# Antibody Fv design against a peptidoglycan binding-like domain

The target was a peptidoglycan binding-like domain-containing protein from unclassified Candidatus Omnitrophota, possibly a single domain of it.

Target sequence: MSRIGQEASLDSQIGEVKQRLSVKQIQTALKNAGYFQGEVDGKMGKQTRQAIRDFQKANNLQVDGRVGKNTSKALLAYLENKVK

Starting Fv: VH: QVQLVQSGAEVKKPGSSVKVSCKASGGTFRHFIISWVRQAPGQGLEWMGWINARFGITNYAQKFQGRVIITADESSNTAYMELNSLKSEDTAVYYCAKKDIPPGYGPYGTTSDALDIWGQGTMVTVSS VL: DIVLTQTPLSLPVSLGDQASISCRSSQSVLESGFESLVHWYLQKPGQSPKLLIYKTSNRASGVPDRFSGSGSGTDFTLKISRVEAEDLGVYFCSQLSYNGQYTFGAGTKLELK

Predicted starting complex, target first:
Amino acid sequence: MSRIGQEASLDSQIGEVKQRLSVKQIQTALKNAGYFQGEVDGKMGKQTRQAIRDFQKANNLQVDGRVGKNTSKALLAYLENKVK
Amino acid sequence: QVQLVQSGAEVKKPGSSVKVSCKASGGTFRHFIISWVRQAPGQGLEWMGWINARFGITNYAQKFQGRVIITADESSNTAYMELNSLKSEDTAVYYCAKKDIPPGYGPYGTTSDALDIWGQGTMVTVSS
Amino acid sequence: DIVLTQTPLSLPVSLGDQASISCRSSQSVLESGFESLVHWYLQKPGQSPKLLIYKTSNRASGVPDRFSGSGSGTDFTLKISRVEAEDLGVYFCSQLSYNGQYTFGAGTKLELK
């Protein structure tokens, strides 16, 4: 039944649904948070990876340039209230 | 001006638990990362863990993993540190301290990971 | 993970002396070119620690210019050009690691001879 966008987020069948952010969502969140000035193009380039690391350091996250569980959790807040 | 005010001194028996509060006034609490740092009598500073209250993310020093629980309540601008299974060597002054989550890096803001404001400390004595 | 080694552990001085305190990190920045910088705190008797220097060399607000910090890689130094009575206490260096954990040096007690 639930084959929509296969792997569009976490491989979730449980109430603990954790969304995987698309690269465009990551770039938008980083831009709203002030870490990314490039174009939201959906490409995980050097500029985007550096912005991820800068965001991680600022939030005391593990600075690995990877958008894992905790980094996603933090980035989500910048997608919900971007129009502020 | 940001101020962190902690709960009062406590005397505890071995095997019990303590929960220390840290109330922030001034600034924007949801933009704080609150660390807990302790200091045994005559000793140095020992970092225990932090909470990023906005995102509900915690990080604990390995020594305290499994015994410490750090929480935060945005509605009261208060962070809490609970230490379980107390031993006499847990006798110390417990500090909360904060850093800000910056709005950005580079042109949108500059910050450090330094702990710029500290609470007054809470003495916890564990004795039989 | 990171161990910060401070030397000396005790530094007896006379007022007006220069003082120098060393902090050495067991780890330096490697993987991404990302730098982990050192911060310095002063704890006066009976008080909470207070930030003096952040990011190795930047004085916190209200800190006199007789305090200066320097260093890079694994070696960091705090200097006081002319020690005043209000400078007495214990100095701690601190660092945030890549895994988001703080560590403190053991402290240096600045005290009168």

All structures and binding effects described here were computed, and none was measured.

## The third CDRs and light-chain CDR1

Mutant 1 changed heavy-chain I to F at position 33 and P to L at position 102, with light-chain Y to I at position 98 (each chain numbered sequentially). Predicted binding was greatly reduced. In the starting design, the first incumbent, heavy-chain I33 had rested against target N59 and N60, and P102 against target A58. Light-chain Y98 had shared a backbone hydrogen bond with target V63. The mutant could not be placed reliably, so crowding by the larger side chains was only a possibility.

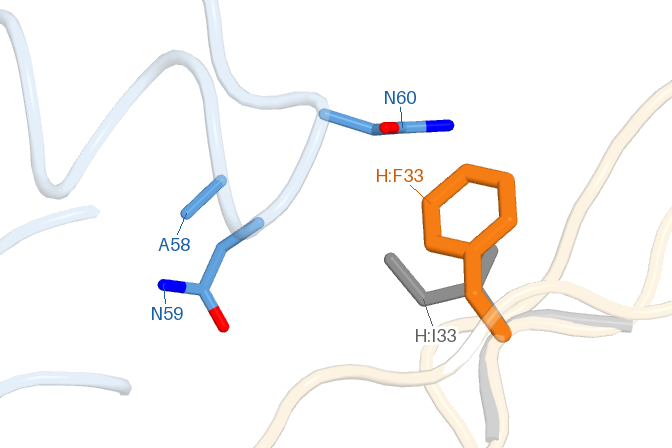
Heavy-chain I to F at position 33, overlaid on the incumbent's pose, with the old side chain gray, the new orange, and target A58, N59 and N60 blue. These views use one predicted model apiece and draw its polar contacts as dashes; some don't hold up in repeat predictions, and the text doesn't count them.

Mutant 2 paired heavy-chain Y to F at position 108 with light-chain E to Y at position 35. Predicted binding was essentially unchanged, and the incumbent stayed. Heavy-chain F108 gave up packing against target G34, while light-chain Y35 only grazed target K57, in place of a backbone hydrogen bond. Both original contacts appeared dispensable.

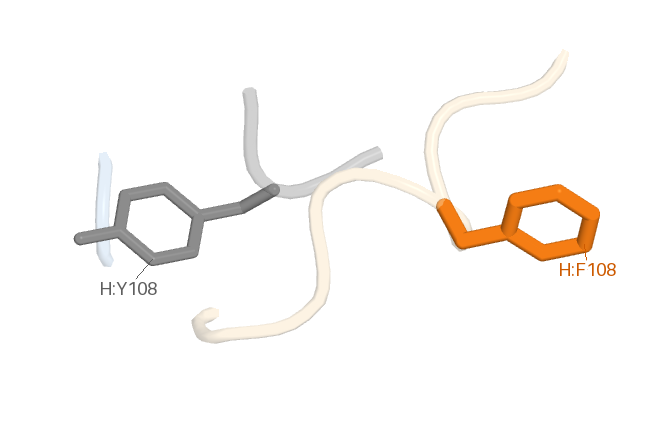
Heavy-chain Y to F at position 108, with the incumbent overlaid on the mutant's pose.

Mutant 3 carried heavy-chain I to V at position 101, plus light-chain F to V at position 34 and Y to F at position 98. A large predicted loss followed. Light-chain F34 had covered target K57 and V63, whereas heavy-chain I101 had only brushed target A58 and N59. Valine may have been too short to replace the ring, but no dependable structure was available to show it.

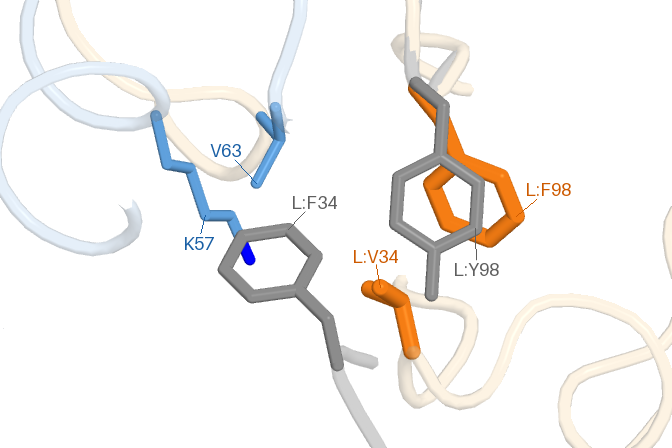
Light-chain Y to F at position 98 and F to V at position 34, overlaid on the incumbent's pose beside target K57 and V63.

Mutant 4 combined heavy-chain F to W at position 55 and K to N at position 99 with light-chain F to W at position 34. This was predicted to be severely damaging. Heavy-chain F55 had lain on target A74 and A77, and heavy-chain K99 had hydrogen-bonded to target N60 and the A58 backbone. Asparagine lacks lysine's reach and charge, and either tryptophan might have been too bulky; the uncertain pose left the cause open.

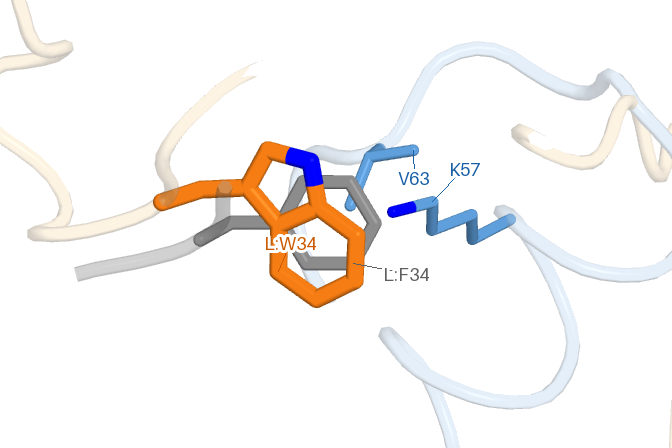
Light-chain F to W at position 34, overlaid on the incumbent's pose beside target K57 and V63.

Mutant 5 changed heavy-chain K to G at position 99 and Y to E at position 105, with light-chain Y to N at position 98. Predicted binding was sharply reduced, and no trustworthy complex emerged. Glycine could not supply the lysine's hydrogen bonds, and glutamate put a charge where a ring had met target Y35. Either could have contributed.

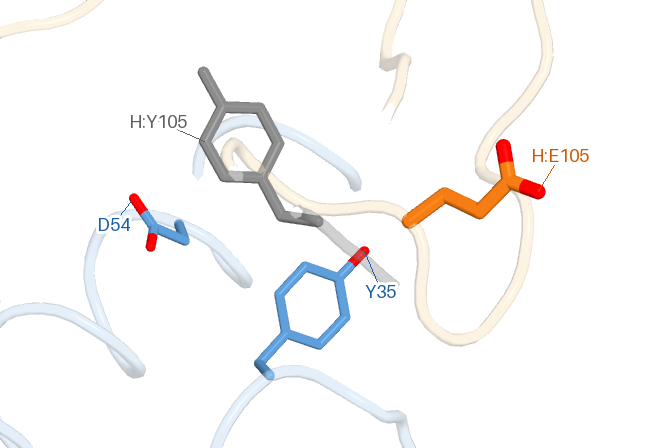
Heavy-chain Y to E at position 105, overlaid on the incumbent's pose beside target Y35 and D54.

Mutant 6 made light-chain changes of F to L at position 34 and L to M at position 96. The predicted loss was large. The original residues had packed against target K57 and V63, and against target N60, respectively. Their replacements' contacts could not be established, but hydrophobic character alone seemed insufficient in at least one place.

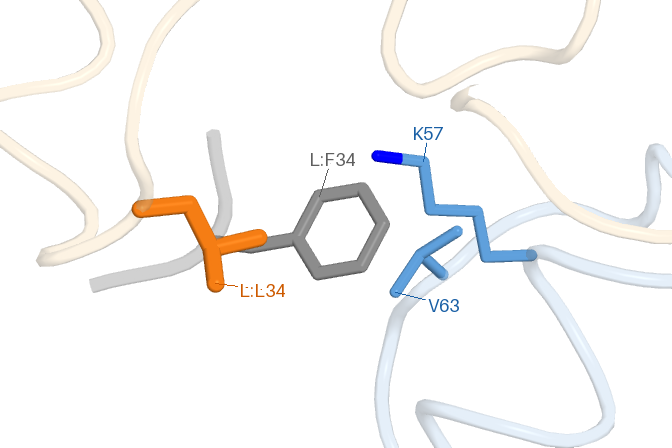
Light-chain F to L at position 34, overlaid on the incumbent's pose beside target K57 and V63.

Mutant 7 introduced heavy-chain I to Y at position 101 and G to Q at position 104. Predicted binding was reduced. Both positions touched the target only lightly before and after, but light-chain F34 lost its packing against target K57, suggesting an indirect cost of the added bulk.

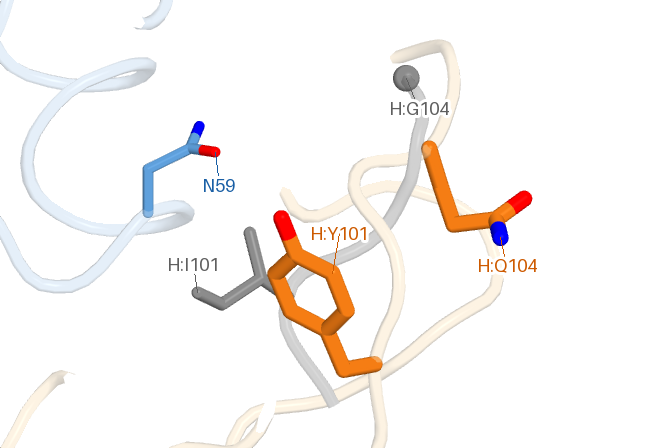
Heavy-chain I to Y at position 101 and G to Q at position 104 near target N59, with the incumbent overlaid on the mutant's pose.

## Heavy-chain CDR2 and the target's K73 helix

Mutant 8 changed heavy-chain G to Y at position 56 and G to L at position 106. Predicted binding was improved, making this the incumbent. Heavy-chain Y56 formed a backbone hydrogen bond to target K73, which glycine had merely skimmed; position 106 had no lasting contact in either design. Replacing flexible glycines may have steadied the loops, though neither change was tested alone.

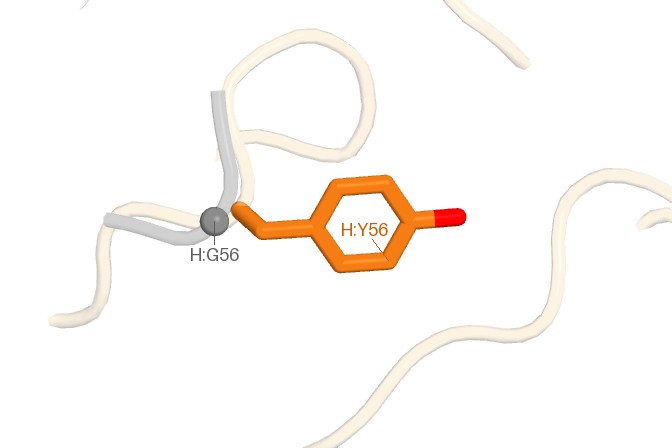
Heavy-chain G to Y at position 56.

Mutant 9 carried heavy-chain I to L at position 57, I to A at position 101 and D to H at position 113. It gave a predicted loss. Heavy-chain L57 kept target N70 and K73 but lost target L61, perhaps because leucine branches differently. In the same chain, A101 remained marginal, H113 gained packing against target K57, and F55 reached target N59. However, heavy-chain P102 no longer packed against target A58, and light-chain Y102 lost its hydrogen bond to target N60. The lost contacts apparently mattered more.

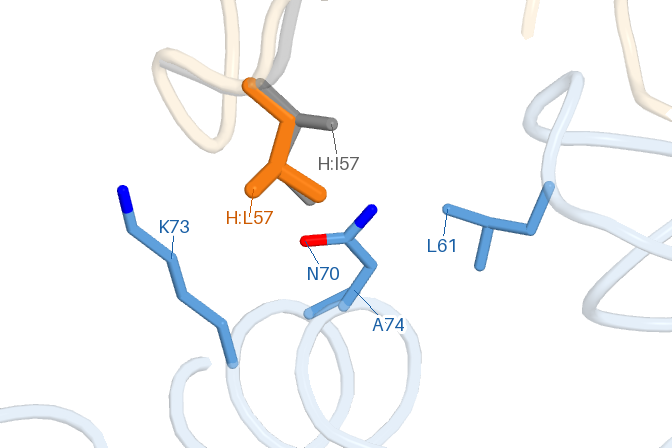
Heavy-chain I to L at position 57, with target L61, N70, K73 and A74.

Mutant 10 combined heavy-chain I to Q at position 33, F to Q at position 55 and K to I at position 99. Predicted binding was greatly reduced. Although heavy-chain Q33 hydrogen-bonded to target N60, I99 could not make lysine's bonds, and Q55 lost the ring's packing against target A74, A77 and Y78. The binder shifted, picking up other contacts but breaking the hydrogen bonds from heavy-chain R54 to target Y78 and heavy-chain Y56 to target K73.

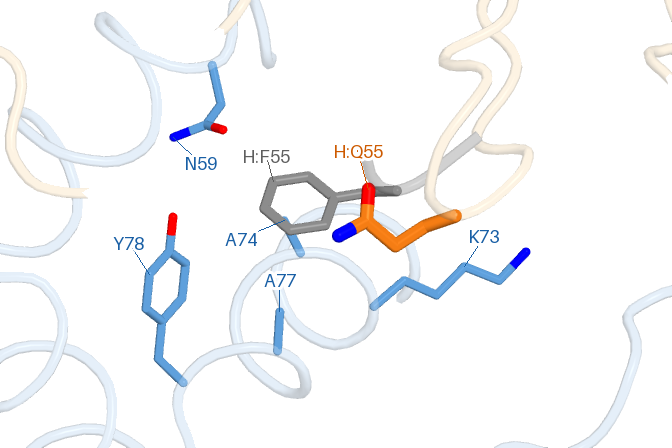
Heavy-chain F to Q at position 55, with target N59, K73, A74, A77 and Y78.

Mutant 11 changed heavy-chain Y to D at position 56 and Y to L at position 105, with light-chain Y to S at position 98. The set was predicted to be advantageous and was carried forward. Heavy-chain D56 and light-chain S98 kept their backbone hydrogen bonds to target K73 and V63, respectively, and heavy-chain L105 packed against target Y35 and D54 as tyrosine had. None of these contacts needed a ring, but their persistence did not explain the gain. Aspartate may have complemented the nearby lysine's charge.

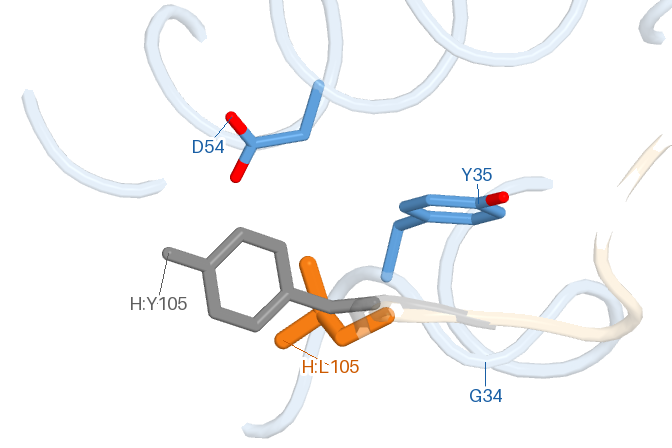
Heavy-chain Y to L at position 105, with target G34, Y35 and D54.

Mutant 12 introduced heavy-chain F to P at position 55 and G to D at position 104, with light-chain S to G at position 98. The result was a large predicted loss. Heavy-chain P55 retained neither phenylalanine's packing nor its backbone hydrogen bond to target K73, and heavy-chain D104 lost glycine's backbone bond to target Y35. The pose moved, and heavy-chain R54 lost its bond to target Y78. Light-chain G98 still bonded to target V63, making the heavy-chain changes the likelier cause.

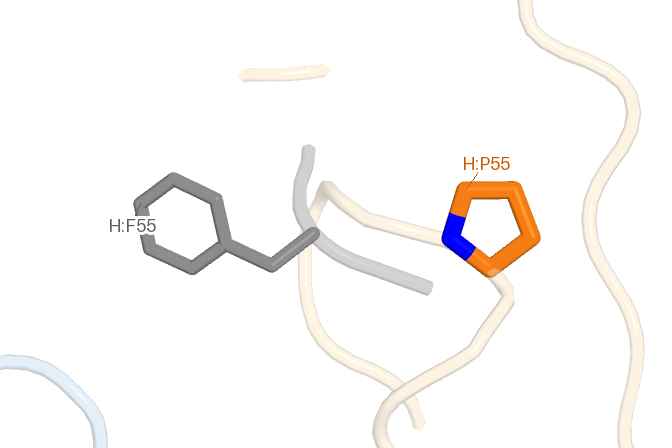
Heavy-chain F to P at position 55, with the incumbent overlaid on the mutant's pose.

## Around target R53 to V63

Mutant 13 joined heavy-chain T to L at position 110 with light-chain S to Y at position 32 and N to S at position 99. These were predicted to be tolerated, without displacing the incumbent. Light-chain Y32 spread across target R53, V63 and D64, where serine had only grazed R53, and light-chain F34 also gained packing against R53. The other changed positions stayed peripheral. Broader contact brought no evident benefit here.

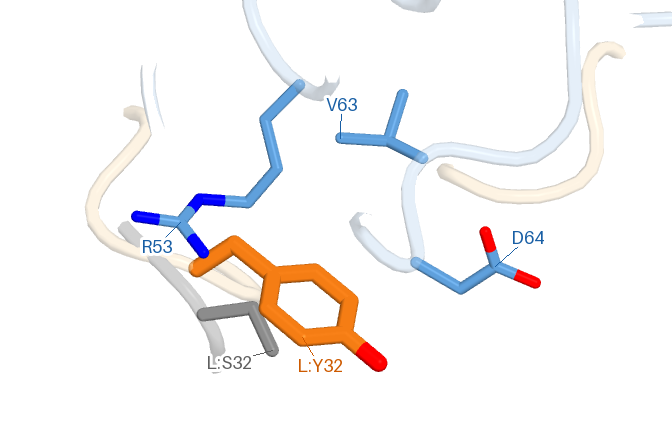
Light-chain S to Y at position 32, with target R53, V63 and D64.

Mutant 14 changed heavy-chain P to F at position 102, with light-chain N to R at position 99 and G to L at position 100. Predicted binding was severely reduced, and the mutant's placement was uncertain. The proline had sat against target A58, while the light-chain pair had lightly touched target N60 to Q62. Lost loop rigidity or added bulk could have been responsible.

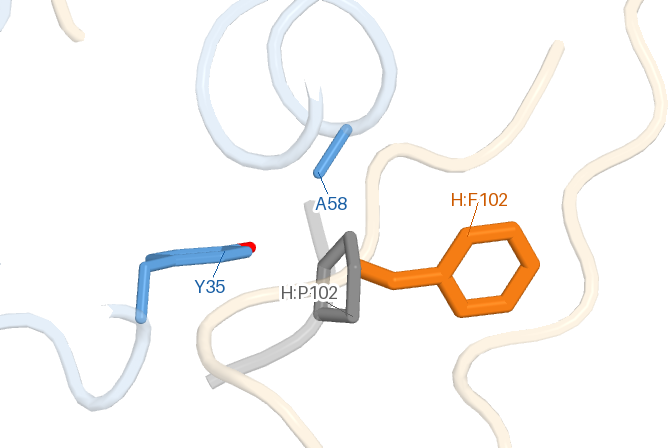
Heavy-chain P to F at position 102, with target Y35 and A58.

Mutant 15 combined heavy-chain I to V at position 33 and P to K at position 103 with light-chain S to Y at position 32. A predicted gain made it the incumbent. The smaller heavy-chain V33 kept target N60 but released N59, which heavy-chain F55 now contacted. Light-chain Y32 packed against target R53 and V63, while light-chain L96 lost its packing against target N60. Heavy-chain K103, like proline, only brushed target A33. Since the same tyrosine had appeared in mutant 13 without a gain, it could not be credited alone.

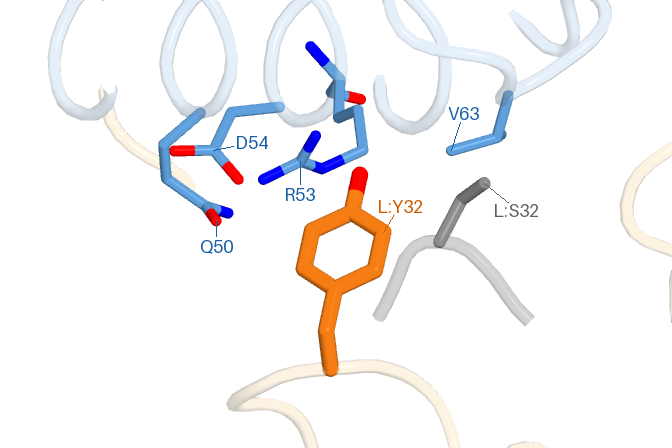
Light-chain S to Y at position 32 near target Q50, R53, D54 and V63, with the incumbent overlaid on the mutant's pose.

Mutant 16 carried heavy-chain W to H at position 50, T to I at position 58 and P to R at position 102. It was predicted to be highly damaging. Heavy-chain H50 still met target N60, and position 58 remained without steady contact. Heavy-chain R102 kept a backbone hydrogen bond to target Y35 but lost proline's packing against target A58. Packing also disappeared between heavy-chain F55 and target N59, heavy-chain L105 and target Y35, and light-chain Y32 and target R53, suggesting widespread loosening.

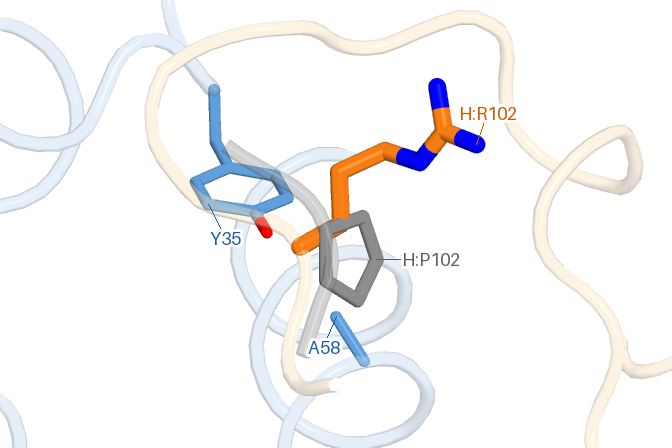
Heavy-chain P to R at position 102, with target Y35 and A58.

## The whole interface

Mutant 15 was the best design overall, with predicted binding greatly improved over the start and a confidently modelled interface. It had accumulated heavy-chain V33, D56, K103, L105 and L106, and light-chain Y32 and S98.

Final Fv: VH: QVQLVQSGAEVKKPGSSVKVSCKASGGTFRHFVISWVRQAPGQGLEWMGWINARFDITNYAQKFQGRVIITADESSNTAYMELNSLKSEDTAVYYCAKKDIPKGLLPYGTTSDALDIWGQGTMVTVSS VL: DIVLTQTPLSLPVSLGDQASISCRSSQSVLEYGFESLVHWYLQKPGQSPKLLIYKTSNRASGVPDRFSGSGSGTDFTLKISRVEAEDLGVYFCSQLSSNGQYTFGAGTKLELK

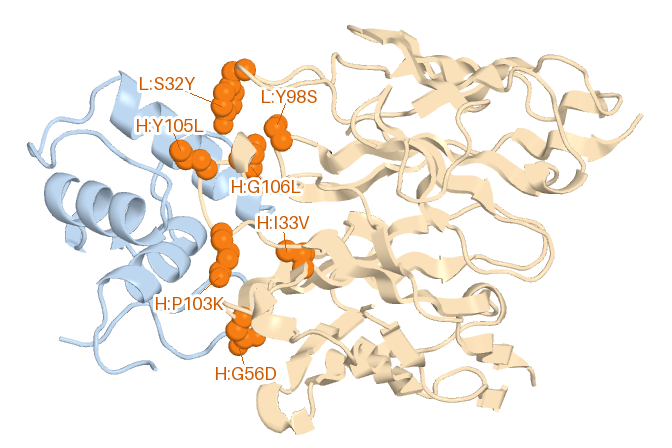
The final complex, with the target pale blue, the binder pale orange and side chains differing from the start as orange spheres.

The predictions favored surrounding target N60 with hydrogen bonds from heavy-chain K99 and light-chain Y102, and with packing from compact heavy-chain V33 and aromatic W50. Along the target's K73 helix, they favored hydrophobic heavy-chain F55 and I57, with heavy-chain R54 bonding to target Y78. Near target Y35 and A58, they favored a heavy-chain loop with rigid P102, small G104 and nonpolar L105. Heavy-chain D113 formed a salt bridge with target K57, and light-chain Y32 covered target R53 and V63. Small polar side chains sufficed at heavy-chain position 56 and light-chain position 98, which bonded through their backbones.

The predictions disfavored replacing heavy-chain F55, K99 or P102, or light-chain F34, although F34 was not among the final design's main contacts. Every mutant altering one of these suffered a large predicted loss, and larger residues at heavy-chain position 104 also accompanied losses. Because changes always came in groups, these preferences for individual positions remained inferences.